Tuning a nanobody against an archaeal Lrp/AsnC regulator

The target is an Lrp/AsnC family transcriptional regulator from a Candidatus Bathyarchaeota archaeon, possibly just one domain of it: MALLKAYLLIVCEVGSERDIEEEIRKVENVTNVDVVYGEYDIIVTVEVNDIKQLDSVVTQIRRIKGVLRTMTLLCD

The starting binder is a nanobody: QVQLVESGGGLVQAGGSLTLSCVASGRTFSYLSMGWFRQAPGKEREFVAAISKSGGSTNYADSVKGRFTISRDDAKNTVYLQMNSLKPEETAVYYCAAFFGGDLDGDEGFIEYWGQGTQVTVSS

Here is the predicted structure of the unmutated complex.
């Protein structure tokens, strides 16, 4: 059972959403990825056991080519 | 949610010193890397300094290395920027910044929380 759950809201380069979705799905501890309409392009669900694992997920996603902004919503 | 409130700005003569403070609200301070950015009149906002959530890593813009020091006090939910040997070109609004993750590269796109800013004016 994961101790921490977070949502990452992703803004990416126009037209890169599908490619970025595929790369995000490869990241360990990502449990869901949705491409959405709105101010953000992708919503990522992350379930981890500690903050180090969350940092790892965040860092890996930010390094995907085409990711421009991320916002982390840590569940209480 | 995280709210960041800066203080310590003001008017100082060139060569002088100021300490900026940023108090973070919320329970997540210990999870966050912190940083400072600044925006001079007519210019884009630029990276100044960042510190990791553990306090073990720091990064500085080349223009401030050796003169500015970032630090954090987790007991007070506060990050500091000690600014020494200030130059007139460092006149700017200074913004506190917070983000998850451990990369301290100063990419503004990955800053998740911003303060309102505090004015620093360095007179000659």

The site spans a target helix bearing Ile51, Asp55, Thr59, Arg62 and Arg63, and a strand running from Leu68 to Leu74. The nanobody meets it with Tyr31 of CDR1, Lys53 of CDR2 and much of CDR3, numbered sequentially rather than by an antibody scheme. All structures and binding effects here are computed, not measured. Each mutant is built on, and compared with, the best design so far, called the incumbent.

The first mutant, p.Lys53Arg, is predicted to bind more tightly. Like the lysine, the binder's arginine rests against the target's Ile51 and forms a salt bridge with Asp55. Its broad guanidinium group may suit the carboxylate better, though the contacts show no difference. Arg53 is carried forward.

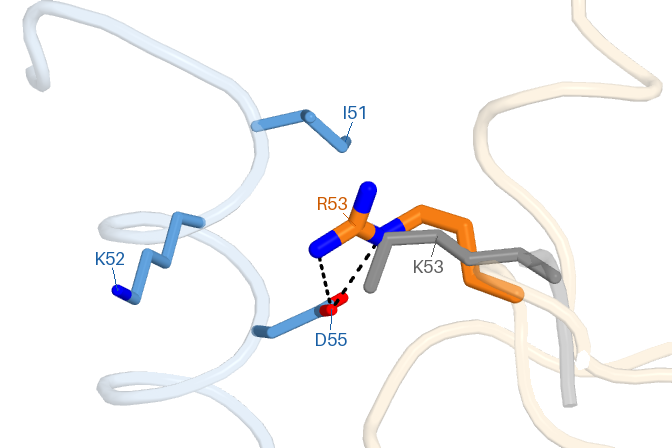
The binder's p.Lys53Arg is shown by target Ile51, Lys52 and Asp55, with the old side chain gray, the new one orange and target residues blue. Dashes in these pictures mark polar contacts in a single prediction; a bond that most other predictions lack is treated as absent in the text.

Combining p.Gly109Met with p.Glu112Trp gives a mutant predicted to bind far more weakly. The binder's Gly109 only grazes the target strand, whereas Glu112 pairs with the target's Arg62 and hydrogen-bonds to Thr72. Tryptophan cannot supply that charge, a plausible cause, but the mutant has no reliable pose to inspect.

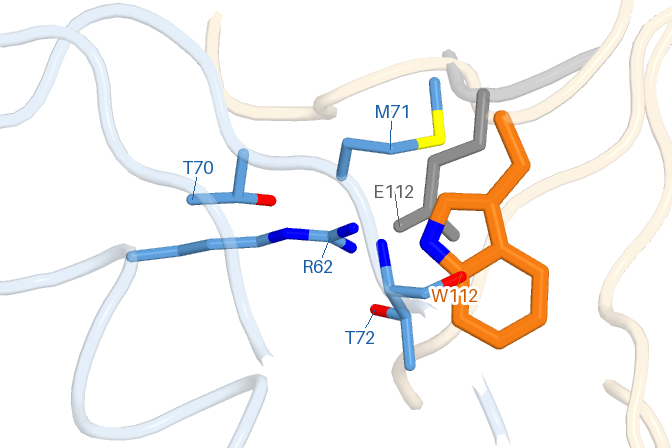
The p.Glu112Trp mutation, laid onto the earlier design's pose, appears with target Arg62, Thr70, Met71 and Thr72.

With p.Gly101Ser and p.Gly102Asn, predicted binding is also far weaker. These CDR3 glycines hydrogen-bond through their backbones to the target's Asp55 and Thr59, respectively. Ser101 instead bonds to Thr59 and leans on Arg62, Asn102 makes little contact, and the binder's Phe100 loses its backbone bond to Arg62. Added side chains may distort a turn that lies close against the helix.

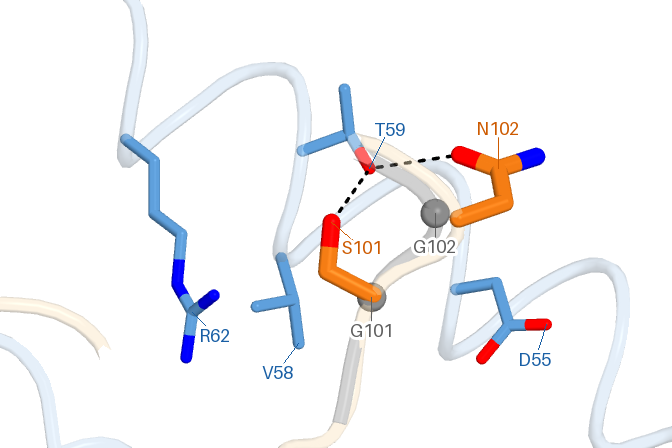
Mutations p.Gly101Ser and p.Gly102Asn are drawn with target Asp55, Val58, Thr59 and Arg62.

The p.Tyr31Lys mutant is expected to bind more weakly. The binder's tyrosine covers the target's Ile51 and Leu74, while lysine reaches only Ile51. A flexible, charged chain is probably a poor cover for this hydrophobic patch. Elsewhere, the binder's Gly109 gains a backbone bond to target Thr70, but Phe110 leaves target Val67 and Leu68.

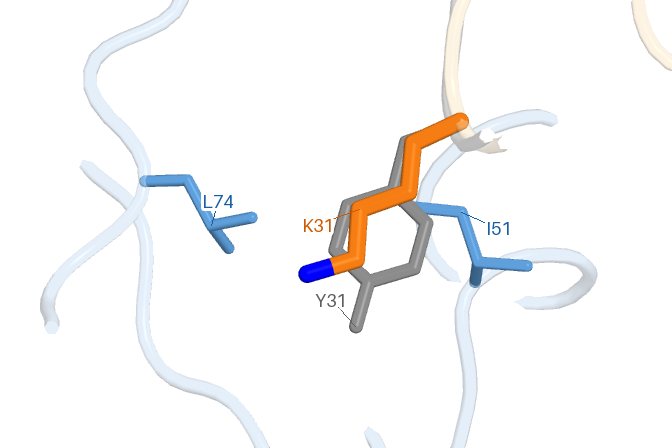
The p.Tyr31Lys mutation is shown beside target Ile51 and Leu74.

Together, p.Gly101Arg and p.Tyr113Phe are predicted to weaken binding greatly. No dependable pose emerges. The binder's Tyr113 only skims the target's Thr72, so suspicion falls on placing a large side chain where Gly101 bonds to the target's Asp55, although the mutations are not tested separately.

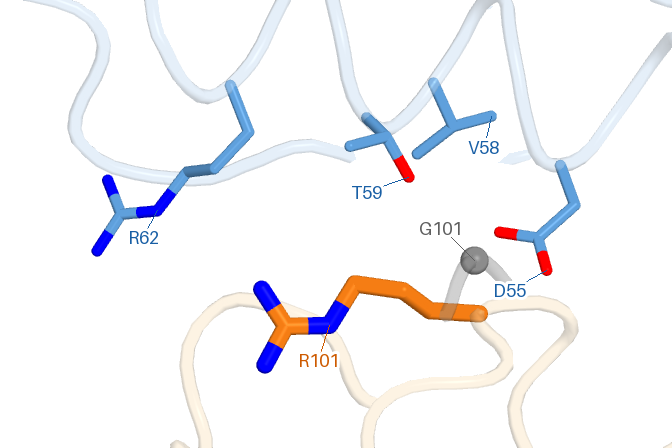
Here p.Gly101Arg appears with target Asp55, Val58, Thr59 and Arg62.

A mutant carrying p.Asp103Lys and p.Phe110Tyr is predicted to bind much more weakly. The binder's Asp103 forms a salt bridge with the target's Arg63, and lysine puts a like charge there instead. Phe110 bonds through its backbone to the target's Arg62 and lies across that residue and Val67 to Thr70; Tyr110 keeps only the packing on Arg62. Either loss could matter, and new contacts from the binder's Tyr113 to the strand do not compensate.

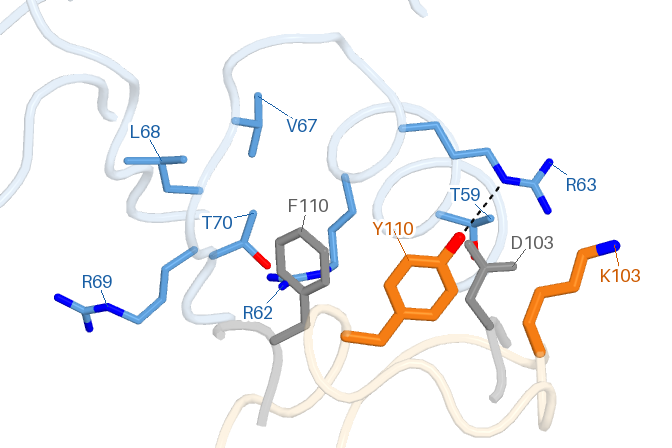
Mutations p.Asp103Lys and p.Phe110Tyr are shown with target Thr59, Arg62, Arg63 and Val67 to Thr70.

For p.Gly109Leu, predicted binding is about the same. The leucine merely brushes the target's Leu68. The binder's Asp105 gains a salt bridge to target Arg63 and Tyr113 settles on target Met71, while Phe110 gives up part of its hold on the strand. These shifts may cancel, and the incumbent stays.

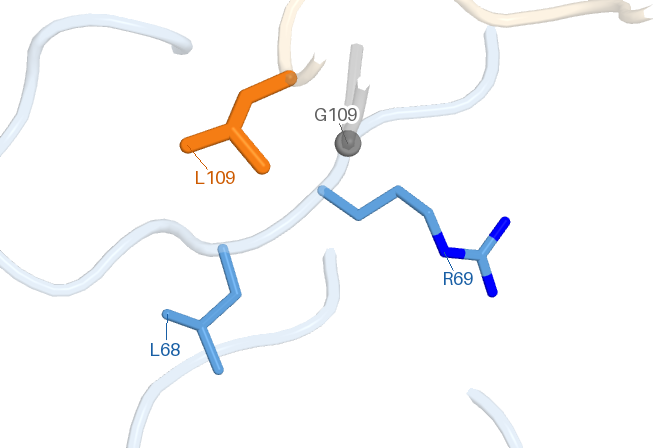
The p.Gly109Leu mutation is drawn near target Leu68 and Arg69.

The pairing of p.Arg53Trp and p.Phe110Glu is predicted to bind more weakly. Trp53 lies against the target's Ile51 and Lys52 and trades the salt bridge to Asp55 for a hydrogen bond. Glu110 retains the backbone bond and packing with the target's Arg62 but abandons Val67 to Thr70. Despite the nearby arginines it gains no salt bridge, so the ring's broad coverage may be what is missed.

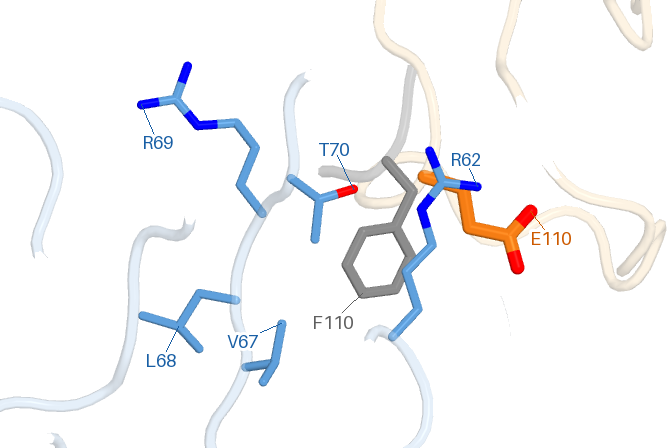
The p.Phe110Glu mutation is shown with target Arg62 and Val67 to Thr70.

With p.Arg53Asn and p.Phe100Tyr, the nanobody is predicted to bind more tightly. Asn53 offers the target's Asp55 a neutral hydrogen bond and no longer touches Ile51. Tyr100 keeps the backbone bond to the target's Arg62 and the packing on Thr72, but loses phenylalanine's contacts with Ile51, Leu54, Val58 and Leu74. These sparser contacts do not explain the gain, and neither mutation can be credited alone. Both enter the incumbent.

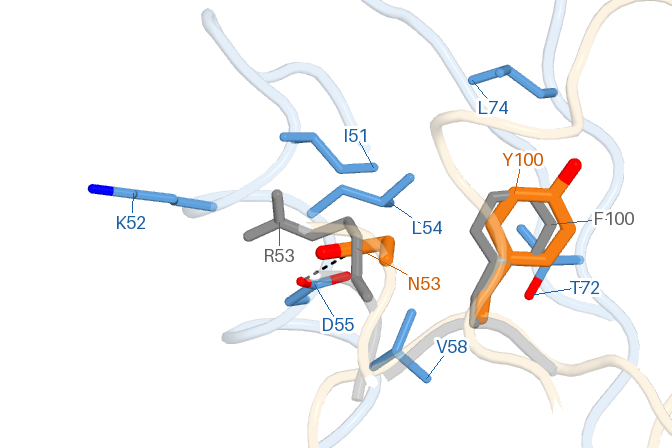
Mutations p.Arg53Asn and p.Phe100Tyr appear with target Ile51, Leu54, Asp55, Val58, Thr72 and Leu74.

Adding p.Gly56Asp and p.Glu112Asp yields a mutant predicted to bind more tightly. The binder's position 56 has no stable target contact before or after. Asp112 preserves the salt bridge to the target's Arg62 and the bond to the Thr72 backbone, while letting go of Met71 and the additional hydrogen bond to Thr72. The binder's Tyr100 now reaches target Leu74 and Gly109 bonds backbone to backbone with target Thr70, though Phe110 slips off Val67 and Leu68. The shorter acid may draw CDR3 toward the strand, but its share is not isolated. Both mutations are kept.

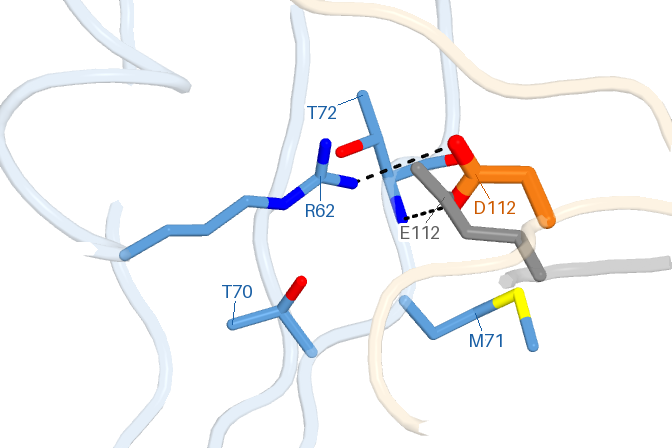
The p.Glu112Asp mutation is drawn with target Arg62, Thr70, Met71 and Thr72.

Predicted binding is far weaker for p.Phe99Leu with p.Phe110Thr. Either residue at binder position 99 hardly meets the target's Arg62. Thr110 still touches that arginine but loses the backbone bond to it and the contacts with Arg69 and Thr70. The salt bridges from the binder's Asp103 and Asp112 also disappear, suggesting that one or both phenylalanines help hold the loop in place.

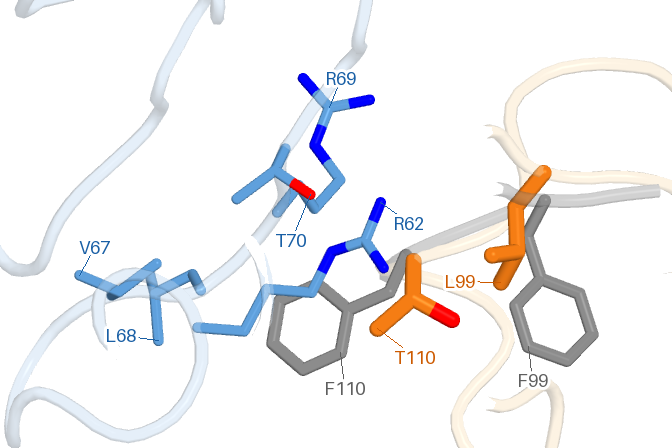
Mutations p.Phe99Leu and p.Phe110Thr are shown with target Arg62 and Val67 to Thr70.

On its own, p.Asn53Gly is predicted to bind more weakly. Glycine removes the hydrogen bond to the target's Asp55. The binder's Tyr31 and Tyr100 both leave target Leu74, with Tyr100 shifting toward Leu54 and Val58. A side chain that engages Asp55 therefore seems useful here, even without a charge.

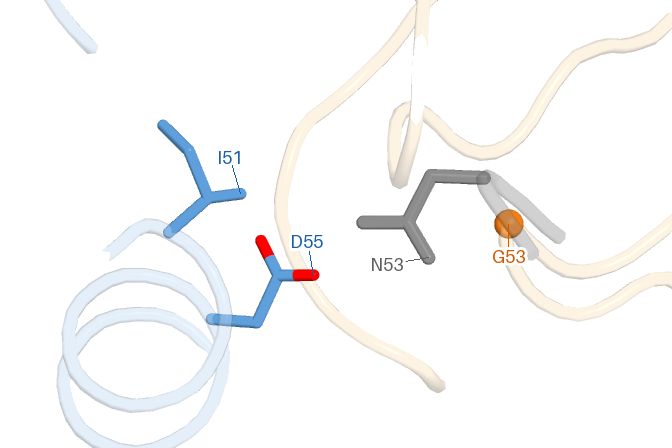
The p.Asn53Gly mutation appears beside target Ile51 and Asp55.

The mutant with p.Tyr100Met and p.Asp103Met is expected to bind much more weakly. Met100 reproduces the tyrosine's contacts with the target's Arg62, Thr72 and Leu74. Met103 lies against the target's Thr59 and Arg63 but cannot form a salt bridge. That lost charge pair is the likelier cause, though the missing ring may contribute.

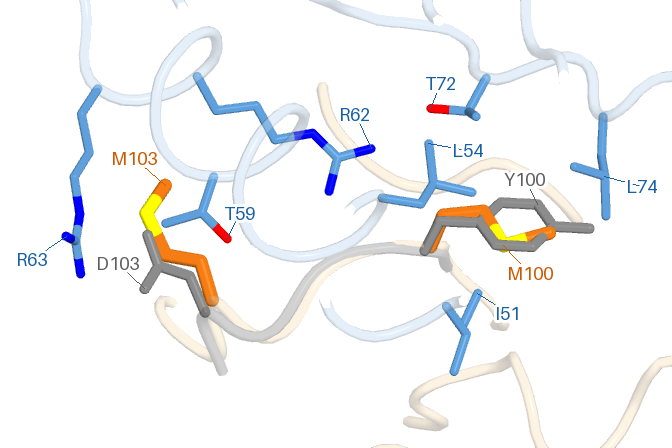
Mutations p.Tyr100Met and p.Asp103Met are drawn with target Thr59, Arg62, Arg63, Thr72 and Leu74.

The p.Tyr31Phe mutation leaves predicted binding essentially unchanged. Phenylalanine covers the target's Ile51 and Leu74 as tyrosine does. Read alongside the lysine mutant, this suggests that the ring matters and the hydroxyl is dispensable. The incumbent retains Tyr31.

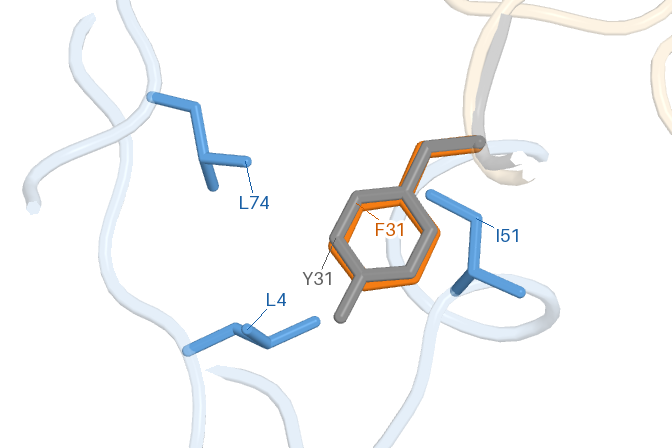
The p.Tyr31Phe mutation is shown with target Leu4, Ile51 and Leu74.

With p.Asp112Leu, the nanobody is predicted to bind far more weakly, and its placement becomes uncertain. Leucine is close to aspartate in shape, but its side chain can neither pair with the target's Arg62 nor hydrogen-bond to the Thr72 backbone. As a lone mutation, it points directly to the value of the carboxylate.

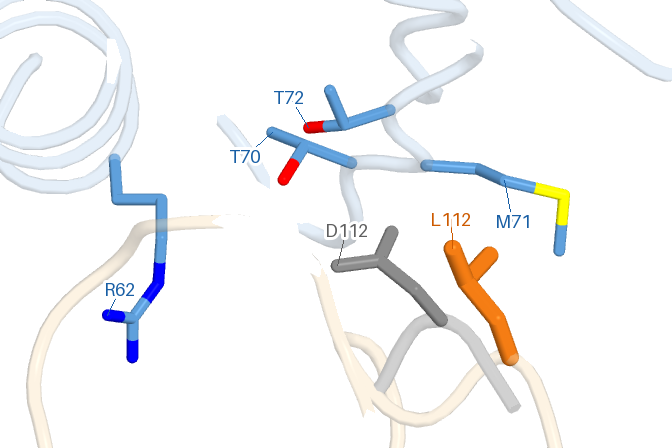
The p.Asp112Leu mutation appears with target Arg62, Thr70, Met71 and Thr72.

Combining p.Asp103His with p.Asp112Tyr is likewise predicted to give far weaker binding. The mutations remove the acids facing the target's Arg63 and Arg62, and no trustworthy pose remains. The change at binder position 112 might suffice, given the leucine result.

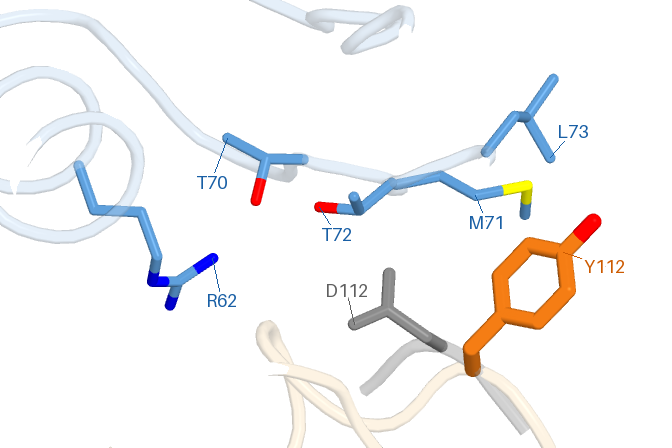
The p.Asp112Tyr mutation is drawn with target Arg62 and Thr70 to Leu73.

The best design overall carries p.Lys53Asn, p.Gly56Asp, p.Phe100Tyr and p.Glu112Asp, and is predicted to bind far more tightly than the starting nanobody: QVQLVESGGGLVQAGGSLTLSCVASGRTFSYLSMGWFRQAPGKEREFVAAISNSGDSTNYADSVKGRFTISRDDAKNTVYLQMNSLKPEETAVYYCAAFYGGDLDGDEGFIDYWGQGTQVTVSS

Its interface is modelled with confidence and also includes a salt bridge between the binder's unmutated Arg27 and the target's Asp76.

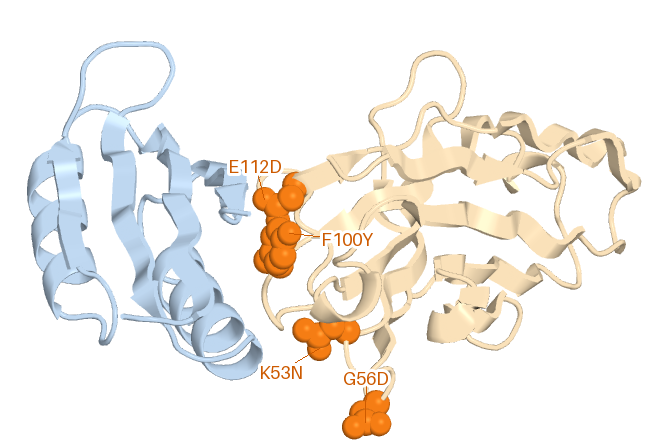
The final complex is shown with the target pale blue, the binder pale orange and the side chains that differ from the start as orange spheres.

For this target, the predictions favor acids opposite its helix arginines: aspartate at binder position 103 for Arg63, and a carboxylate at 112 for Arg62 and the Thr72 backbone. They favor an aromatic ring at binder position 31 over the target's Ile51 and Leu74, and a hydrogen-bond donor at 53 for its Asp55. In CDR3, the favored arrangement has Tyr100 against the target's Thr72 and Leu74, Gly101 and Gly102 bonding to the helix through their backbones, and Phe110 spanning the target's Arg62, Arg69 and Thr70. Extra bulk at binder position 109 brings no predicted benefit. The predictions argue against removing or reversing either acid, lysine at 31 and glycine at 53. They also caution against enlarging the glycines at 101 and 102 or replacing Phe110, though those changes, like the ones at 103, are seen only in combination.